Mutating a nanobody against a staphylococcal DUF402 protein

The target is a DUF402 domain-containing protein from Staphylococcus, and the sequence used may be a single domain of it. The site consists of a largely polar helical face and a neighbouring strand. The binder is a nanobody, numbered sequentially along its chain rather than by an antibody scheme. All structures and binding changes described here are computational predictions, not observations.

Target sequence: SRVIQVIVYFHSEYWFNVICMFREDGIYYYCNLSSPFVCDEEALKYIDYDLDIKVYPNGKYHLLDEDEYEQHMNQMNYPHDIDIILRRNVDILQQWIEQKKGPFAPDFIKVWKERYKKIRQY

Starting nanobody: QVQLVESGGGLVQPGGSLRLSCAASRSDFASRAYGWYRQAPGKERESVASHGYTGVITYADSVKGRFTISRDNAKNTVYLQMNSLKPEDTAVYYCTTRRLLSSDKSWGQGTQVTVSS

The two are predicted to dock like this:
């Protein structure tokens, strides 16, 4: 289906970012495991860990099973500290999806669209 | 294949407390995430509390501060302590479980909680 609008969510403390895609058949979310962003004069910067979660309009999502996750970590040769952080943030992200928190909240997009309109008026 | 059996539901007055239990039948209990959902008549099933496999706990805003989820790995049991119960908490409560990185859930049969004077 056709993509109508996209909103991207970044958080300074969490190790993921979320792309909210508004399509004709509903809202899809593409979640990427990443370092927290830093912002300098040139850009918003972060490290991508190449682990993506697609969330469908019915709330279903898929990433990897445990074995696939371990294979990914080994192939990328990530340090143990990164593994601990990523597992915790996958846990957080999955719970946010299921509890409809943050970018997954029913009114999240409505609130941010209103904020954006106000900023653009000035 | 996971079998989940809820217990501890019942009738309670507003302001009262109940503790729900969910007994799991699998030896991989410690490596799974568990949660509680509820469904009131005529409403969609909603998540109430989650206990992740790394120990991360989240609550729905409507129950935060009143409900507590916990797990006992030795007994393969998940609990939901419900305090300060309100009529709005009346629902069938379901225990759920999932593996890491999957939204596919196994569900118990549910236990009725009724909050009424």
């Amino acid at each position: 289906s056709r993509v109508i609008q996209v909103i991207v969510y970044f958080h300074s403390e969490y190790w993921f970012n979320v792309i909210c895609m508004f399509r004709e058949d509903g809202i899809y979310y593409y979640c990427n495991l990443s370092s927290p962003f830093v912002c300098d004069e040139e850009a918003l910067k972060y490290i991508d860990y190449d682990l993506d979660i697609k969330v469908y309009p019915n709330g279903k999502y898929h990433l990897l099973d445990e074995d696939e996750y371990e294979q990914h970590m080994n192939q990328m040769n990530y340090p143990h500290d990164i593994d601990i952080i990523l597992r915790r943030n996958v846990d957080i992200l999955q719970q946010w999806i299921e509890q409809k928190k943050g970018p997954f909240a029913p009114d999240f997009i409505k609130v941010w669209k209103e904020r954006y309109k106000k900023i653009r008026q000035y | 294949q996971v079998q989940l059996v809820e217990s501890g539901g019942g009738l309670v007055q507003p302001g009262g407390s109940l503790r729900l239990s969910c007994a799991a039948s699998r030896s991989d209990f410690a490596s799974r995430a568990y949660g509680w959902y509820r469904q009131a008549p005529g409403k969609e099933r909603e998540s109430v509390a989650s206990h992740g496999y790394t120990g991360v706990i989240t609550y729905a805003d409507s129950v935060k501060g009143r409900f507590t989820i916990s797990r006992d790995n030795a007994k393969n049991t998940v609990y939901l302590q419900m305090n300060s119960l309100k009529p709005e908490d009346t629902a069938v409560y379901y225990c759920t479980t999932r593996r890491l990185l999957s939204s596919d859930k196994s569900w118990g049969q549910g236990t009725q909680v009724t909050v009424s004077s």

Initially, the nanobody's CDR2 loop and adjoining framework lie along the target helix that carries R87, R88, D91, Q95 and Q99. CDR3 reaches both this helix and the target strand around Y61 and L63. Each variant is built on the current lead, at first the starting nanobody, and compared with it. Mutations are always in the nanobody.

The first variant combines G52K and T58Y in CDR2. G52 only grazes the target's D91 and Q95, while T58 hydrogen-bonds to its Q95 and Q99. Against the current lead, the predicted advantage lies heavily with the lead. No reliable complex emerges. Both side chains are much larger and may crowd the helix, but their effects cannot be separated.

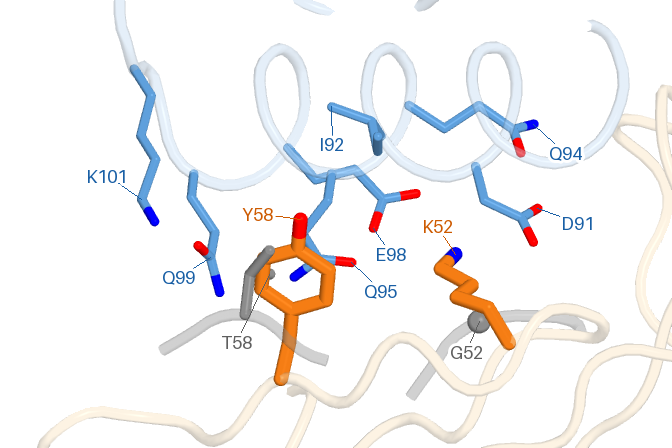
G52K and T58Y near target D91, Q95 and Q99, with old side chains in gray, new ones in orange and target residues in blue. These views use one predicted model apiece and draw its polar contacts as dashes; the text counts only contacts that most of the models share.

V56L in CDR2 comes with L101Y in CDR3. V56 rests against target R88, D91, I92 and Q95. L101 packs against target L64, Y69 and V90, and its backbone bonds to target L63 and Q94. This variant is predicted to be a weaker binder. L56 keeps the valine's contacts, whereas Y101 touches only target L63 and V90 and loses both hydrogen bonds. The tyrosine is thus the likelier cause, though it is not tested alone.

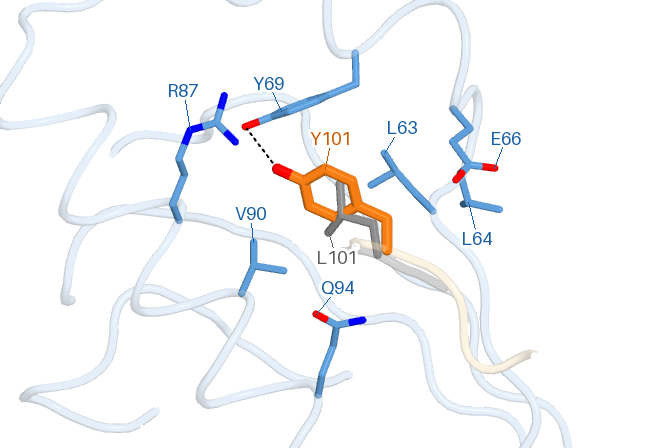
L101Y among target L63, L64, Y69, V90 and Q94.

I57T changes a CDR2 residue that just brushes target Q95. The computation predicts stronger binding, and the variant becomes the current lead. Threonine is equally peripheral, so the contacts do not explain the gain.

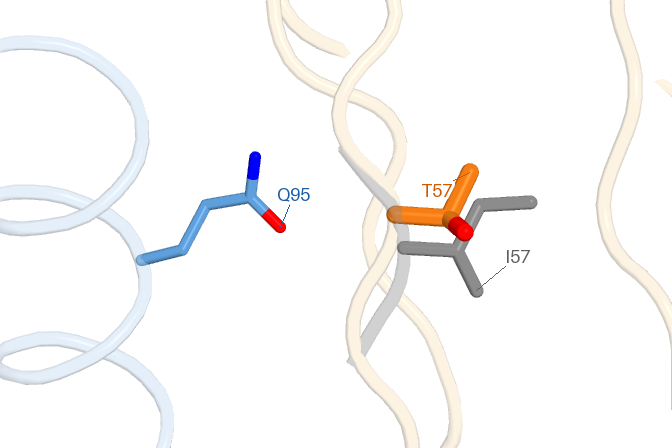
I57T beside target Q95.

T58H replaces the threonine that hydrogen-bonds to target Q95 and Q99. What it produces, in the model, is weaker binding. Histidine leans on target Q99 but forms no hydrogen bonds, suggesting that its rigid ring cannot place a polar group where the threonine did.

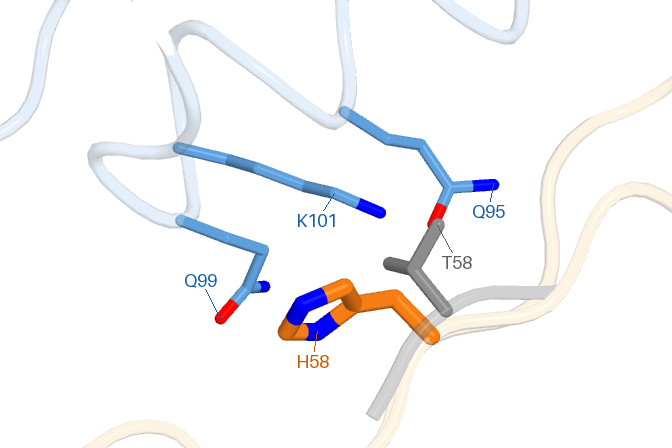
T58H with target Q95, Q99 and K101.

S50K and T57S alter two CDR2 residues, the first packed against target Q95 and the second scarcely reaching it. The computed comparison strongly favors the lead, and the variant has no dependable binding pose. A long, charged lysine may not fit against the helix, although T57S could also contribute.

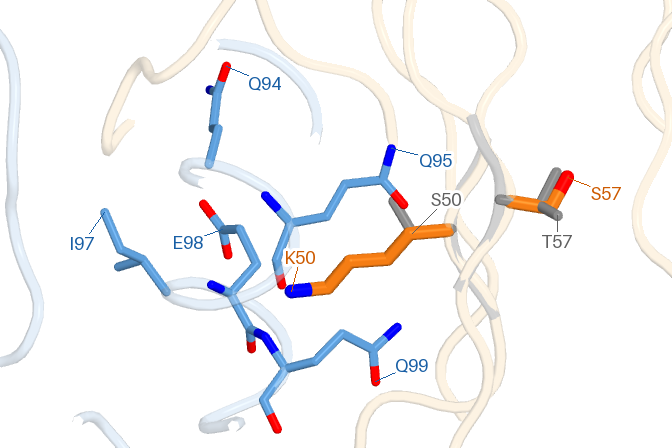
S50K and T57S, laid onto the earlier design's pose, near target Q95, E98 and Q99.

R98T removes a CDR3 arginine that packs against target Q94 and forms a salt bridge with target E98. The variant is expected to bind about as well as the lead and is not kept. Threonine makes only glancing contact with target Y61 and Q94. The salt bridge appears dispensable, perhaps because water competes well for such charges.

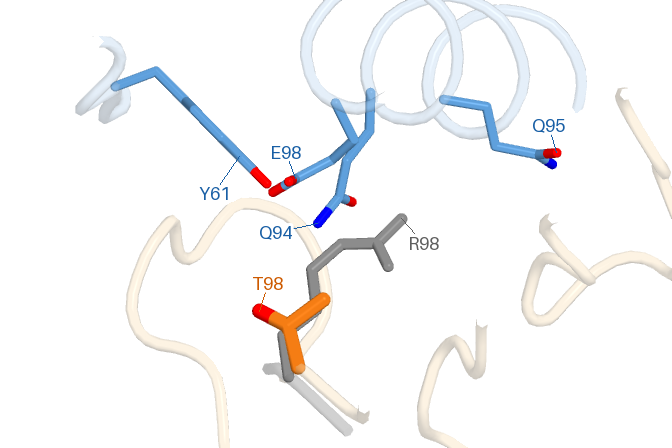
R98T near target Y61, Q94 and E98.

S50V changes the serine lying against target Q95. Binding is predicted to be essentially unchanged, and the lead stays. Valine packs against the same glutamine, so the hydroxyl seems unnecessary here.

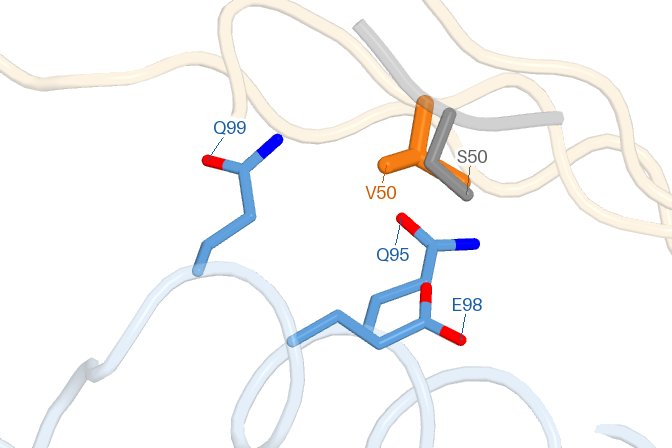
S50V beside target Q95, E98 and Q99.

V56Q replaces a valine that, in the current lead, packs against target I92 and bonds through its backbone to target Q95. The modelled result is weaker binding. Glutamine retains both contacts and adds target R88, but a polar amide is probably a poorer neighbour for isoleucine than valine is.

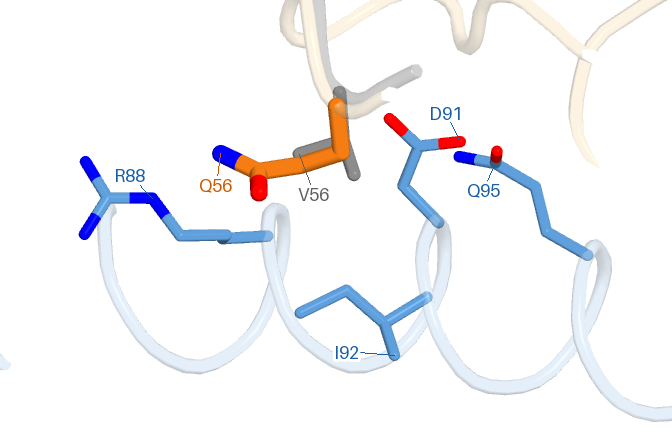
V56Q among target R88, D91, I92 and Q95.

T54N is paired with V56R in CDR2. T54 packs against target R87 and R88 and hydrogen-bonds to target D91, while V56 sits on target I92. The lead holds a large predicted advantage, and the variant cannot be placed with confidence. A new positive charge near target R88 could be repelled, and asparagine may not reproduce the threonine's fit.

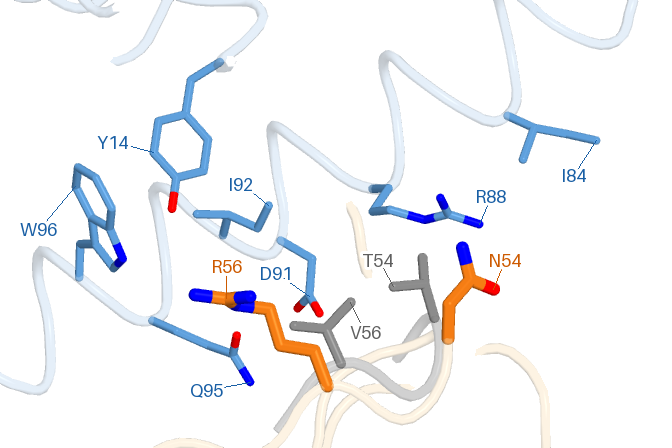
T54N and V56R near target R88, D91 and I92.

L101Q and S103I both fall in CDR3. L101 now nestles among target I53, L64, Y69 and V90, and S103 hydrogen-bonds to the backbone of target Y61. The variant is predicted to be a far weaker binder, with no convincing complex. Putting an amide in a hydrophobic patch and removing a bonding hydroxyl are both plausible causes.

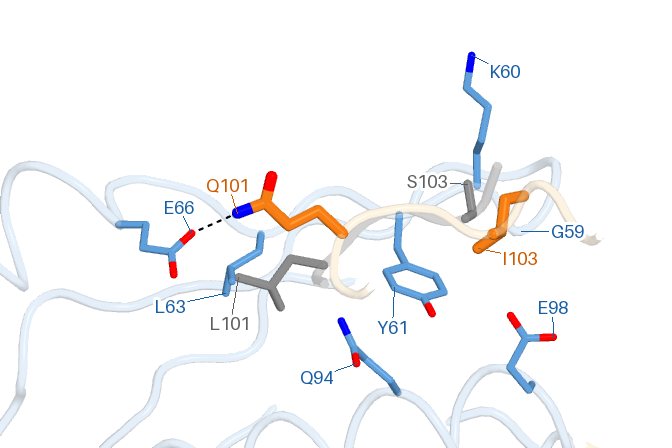
L101Q and S103I near target K60, Y61, L63 and Q94.

V56D substitutes an acid for the valine on target I92. The calculation predicts much weaker binding. Aspartate gains a salt bridge to target R88 but loses the backbone bond to target Q95, and the nanobody's T54 loses part of its hold on target R87 and D91. The charge probably sits badly beside the target's nonpolar I92 and acidic D91, outweighing the new ion pair.

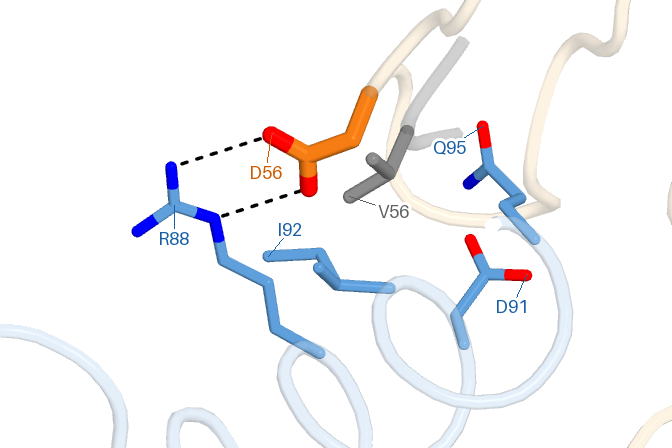
V56D among target R88, D91, I92 and Q95.

Y53S and T58S shorten two CDR2 side chains. Y53 packs against target D91 and hydrogen-bonds to target Q94, while T58 bonds to target Q95 and Q99. Together they produce tighter predicted binding, and both enter the current lead. S53 keeps a backbone bond to target D91. S58 directs its hydrogen bonds to target Q99, and the nanobody's S50 picks up one to target Q95. Smaller residues may let the loop settle better, but this comparison cannot apportion the credit.

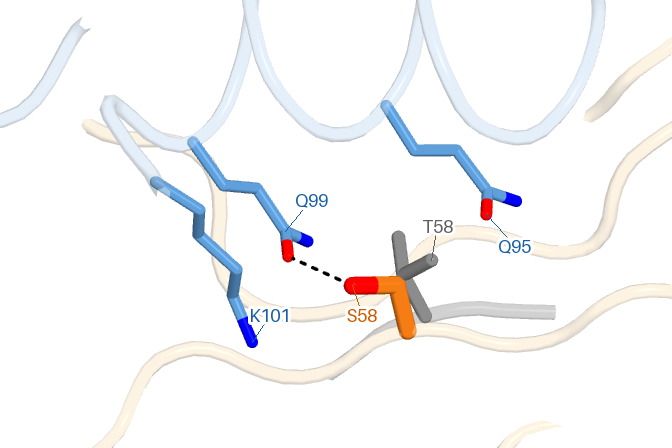
T58S with target Q95, Q99 and K101.

A33P in CDR1 accompanies R98S. A33 has no persistent target contact, whereas R98 bonds to target Q94 and pairs with target E98. The predicted advantage goes to the variant, which becomes the current lead. P33 lightly touches target Q94, S98 keeps a hydrogen bond to it, and the nanobody's framework Y37 now bonds to target E98. Proline may stiffen its loop and serine may make room for Y37, but neither mutation is tested alone.

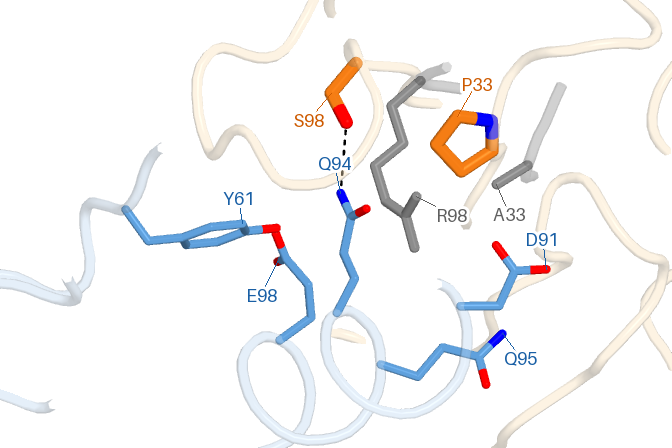
A33P and R98S near target Q94, Q95 and E98.

V56G is combined with L100R in CDR3. V56 now packs against target R88 and D91, and L100 against target Y69 and V90. The variant is modelled as a weaker binder. Glycine retains only the backbone bond to target Q95, while arginine touches the same residues as leucine. Lost packing or a charge on a nonpolar surface could each be responsible.

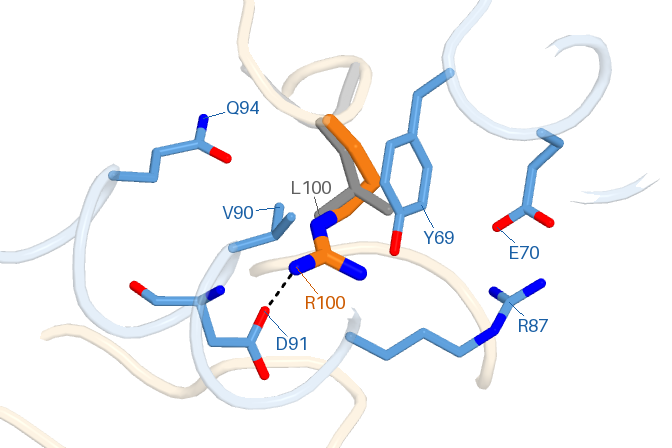
L100R near target Y69, R87 and V90.

S102R and S103I change adjacent CDR3 serines. S102 has little contact with target Y61 and Q94, while S103 bonds to the backbone of target Y61 through both its backbone and its side chain. Binding is predicted to weaken sharply. R102 reaches target D65, but I103 touches only target K60, and the nanobody's R99 loses its salt bridge to target E68. The pair probably disturbs the loop's pairing with the target strand.

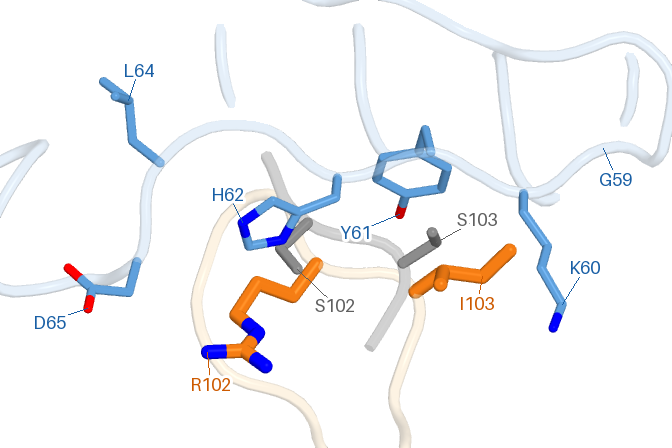
S102R and S103I along target K60, Y61, H62 and D65.

S58Q lengthens a serine that packs against target Q95 and bonds to target Q99 and K101. The computed outcome is roughly unaltered binding, so serine stays. Glutamine gives up target Q99 but keeps the other two contacts. Unlike histidine, this flexible side chain still finds a hydrogen-bond partner, which may be why it is tolerated.

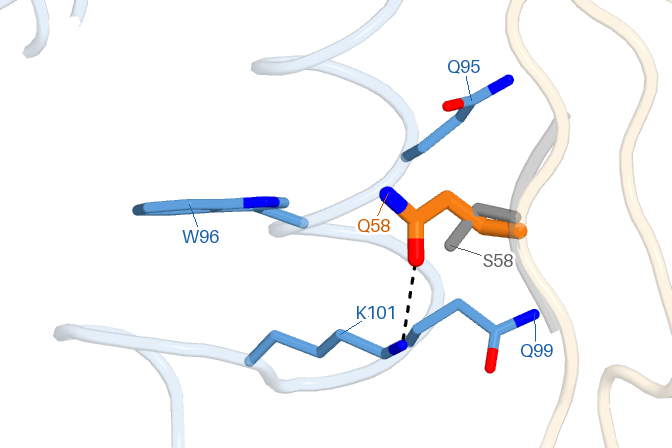
S58Q with target Q95, Q99 and K101.

T54K and S103P affect the threonine held against target R87, R88 and D91 and the serine paired with target Y61. The prediction favors the lead by a wide margin and gives the variant no credible pose. Lysine would bring positive charge toward the target's arginines, and proline has neither a backbone NH nor a hydroxyl, so either could be damaging.

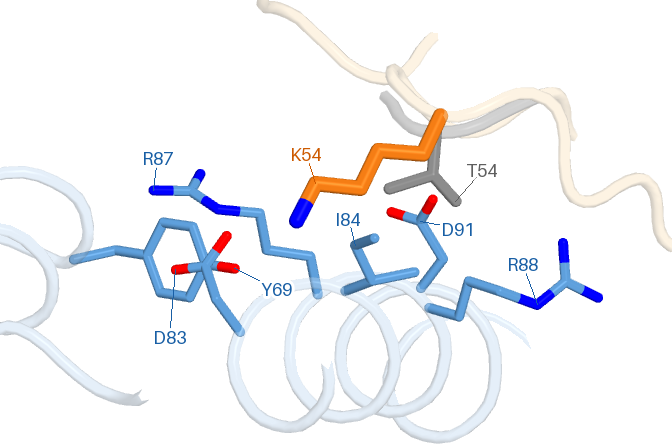
T54K, laid onto the earlier design's pose, near target R87, R88 and D91.

S53Y restores the original tyrosine where serine now bonds to target D91 through both backbone and side chain. The variant is expected to be a weaker binder. Tyrosine adds packing and hydrogen bonds with target Y69 and R87, but loses the side-chain bond to target D91, and the nanobody's L100 no longer packs against target V90. The ring may displace better contacts than it makes, which suggests that Y53S contributed to the earlier gain.

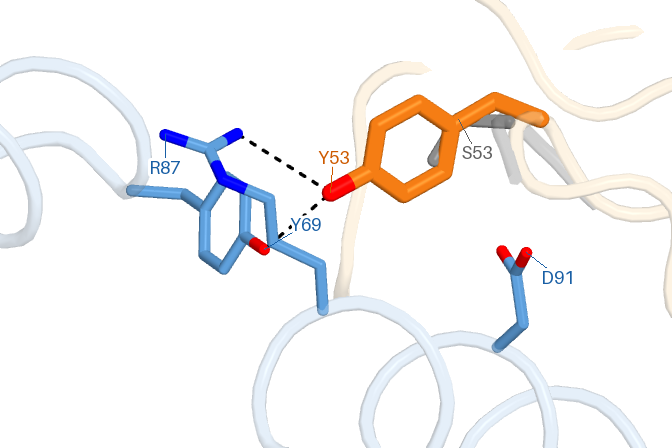
S53Y among target Y69, R87 and D91.

T54G and S58G remove the side chains that bond to target D91 and to target Q99 and K101, respectively. The model predicts weaker binding. G54 keeps only a backbone bond to target D91, and G58 hardly reaches target Q95. Neighbouring nanobody residues form new backbone bonds to target D91, but these apparently cannot make up for the lost contacts and added flexibility.

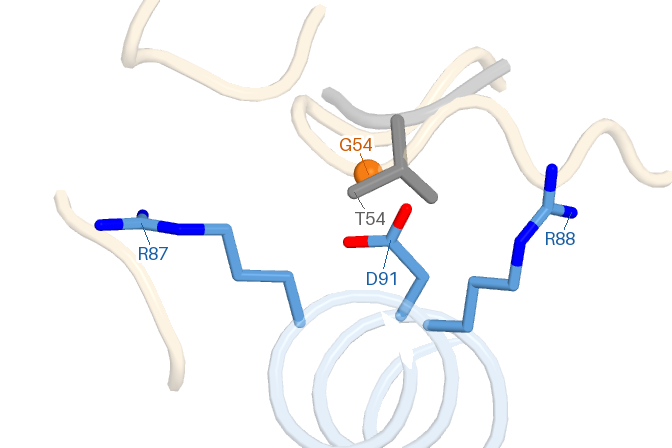
T54G near target R87, R88 and D91.

The best design overall carries A33P, Y53S, I57T, T58S and R98S. It is predicted to bind far better than the starting nanobody, and its interface is modelled with confidence.

Final nanobody: QVQLVESGGGLVQPGGSLRLSCAASRSDFASRPYGWYRQAPGKERESVASHGSTGVTSYADSVKGRFTISRDNAKNTVYLQMNSLKPEDTAVYYCTTSRLLSSDKSWGQGTQVTVSS

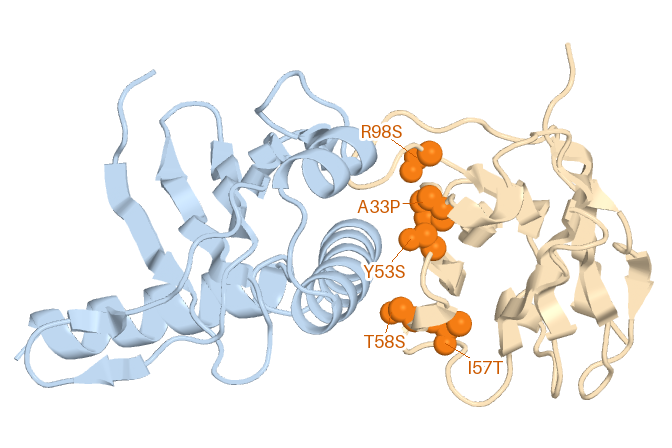
The final complex, with the target in pale blue, the nanobody in pale orange and side chains that differ from the start as orange spheres.

Along this target's helix, the predictions favor a CDR2 with compact side chains. Serine at 53 and threonine at 54 hydrogen-bond to target D91, and nonpolar valine at 56 packs beside target R88. Position 58 suits a polar residue able to reach target Q99 or K101, either serine or glutamine. Position 50 accepts serine or valine, and threonine is preferred to isoleucine at 57 for reasons the contacts leave open.

In CDR3, the favored design keeps leucines at 100 and 101 on the hydrophobic patch around target V90, with L101 and S103 bonded to the target strand at L63 and Y61. This evidence comes from paired mutations and is less certain for any one position. Position 98 needs no arginine, and serine there does well together with proline at 33.

The predictions argue against rings at 53 and 58, polar or charged residues at 56 and, more tentatively, long basic side chains in CDR2 or any replacement of S103. An extra salt bridge or contact seems to be worth little here if it unsettles the hydrogen bonds and packing around it.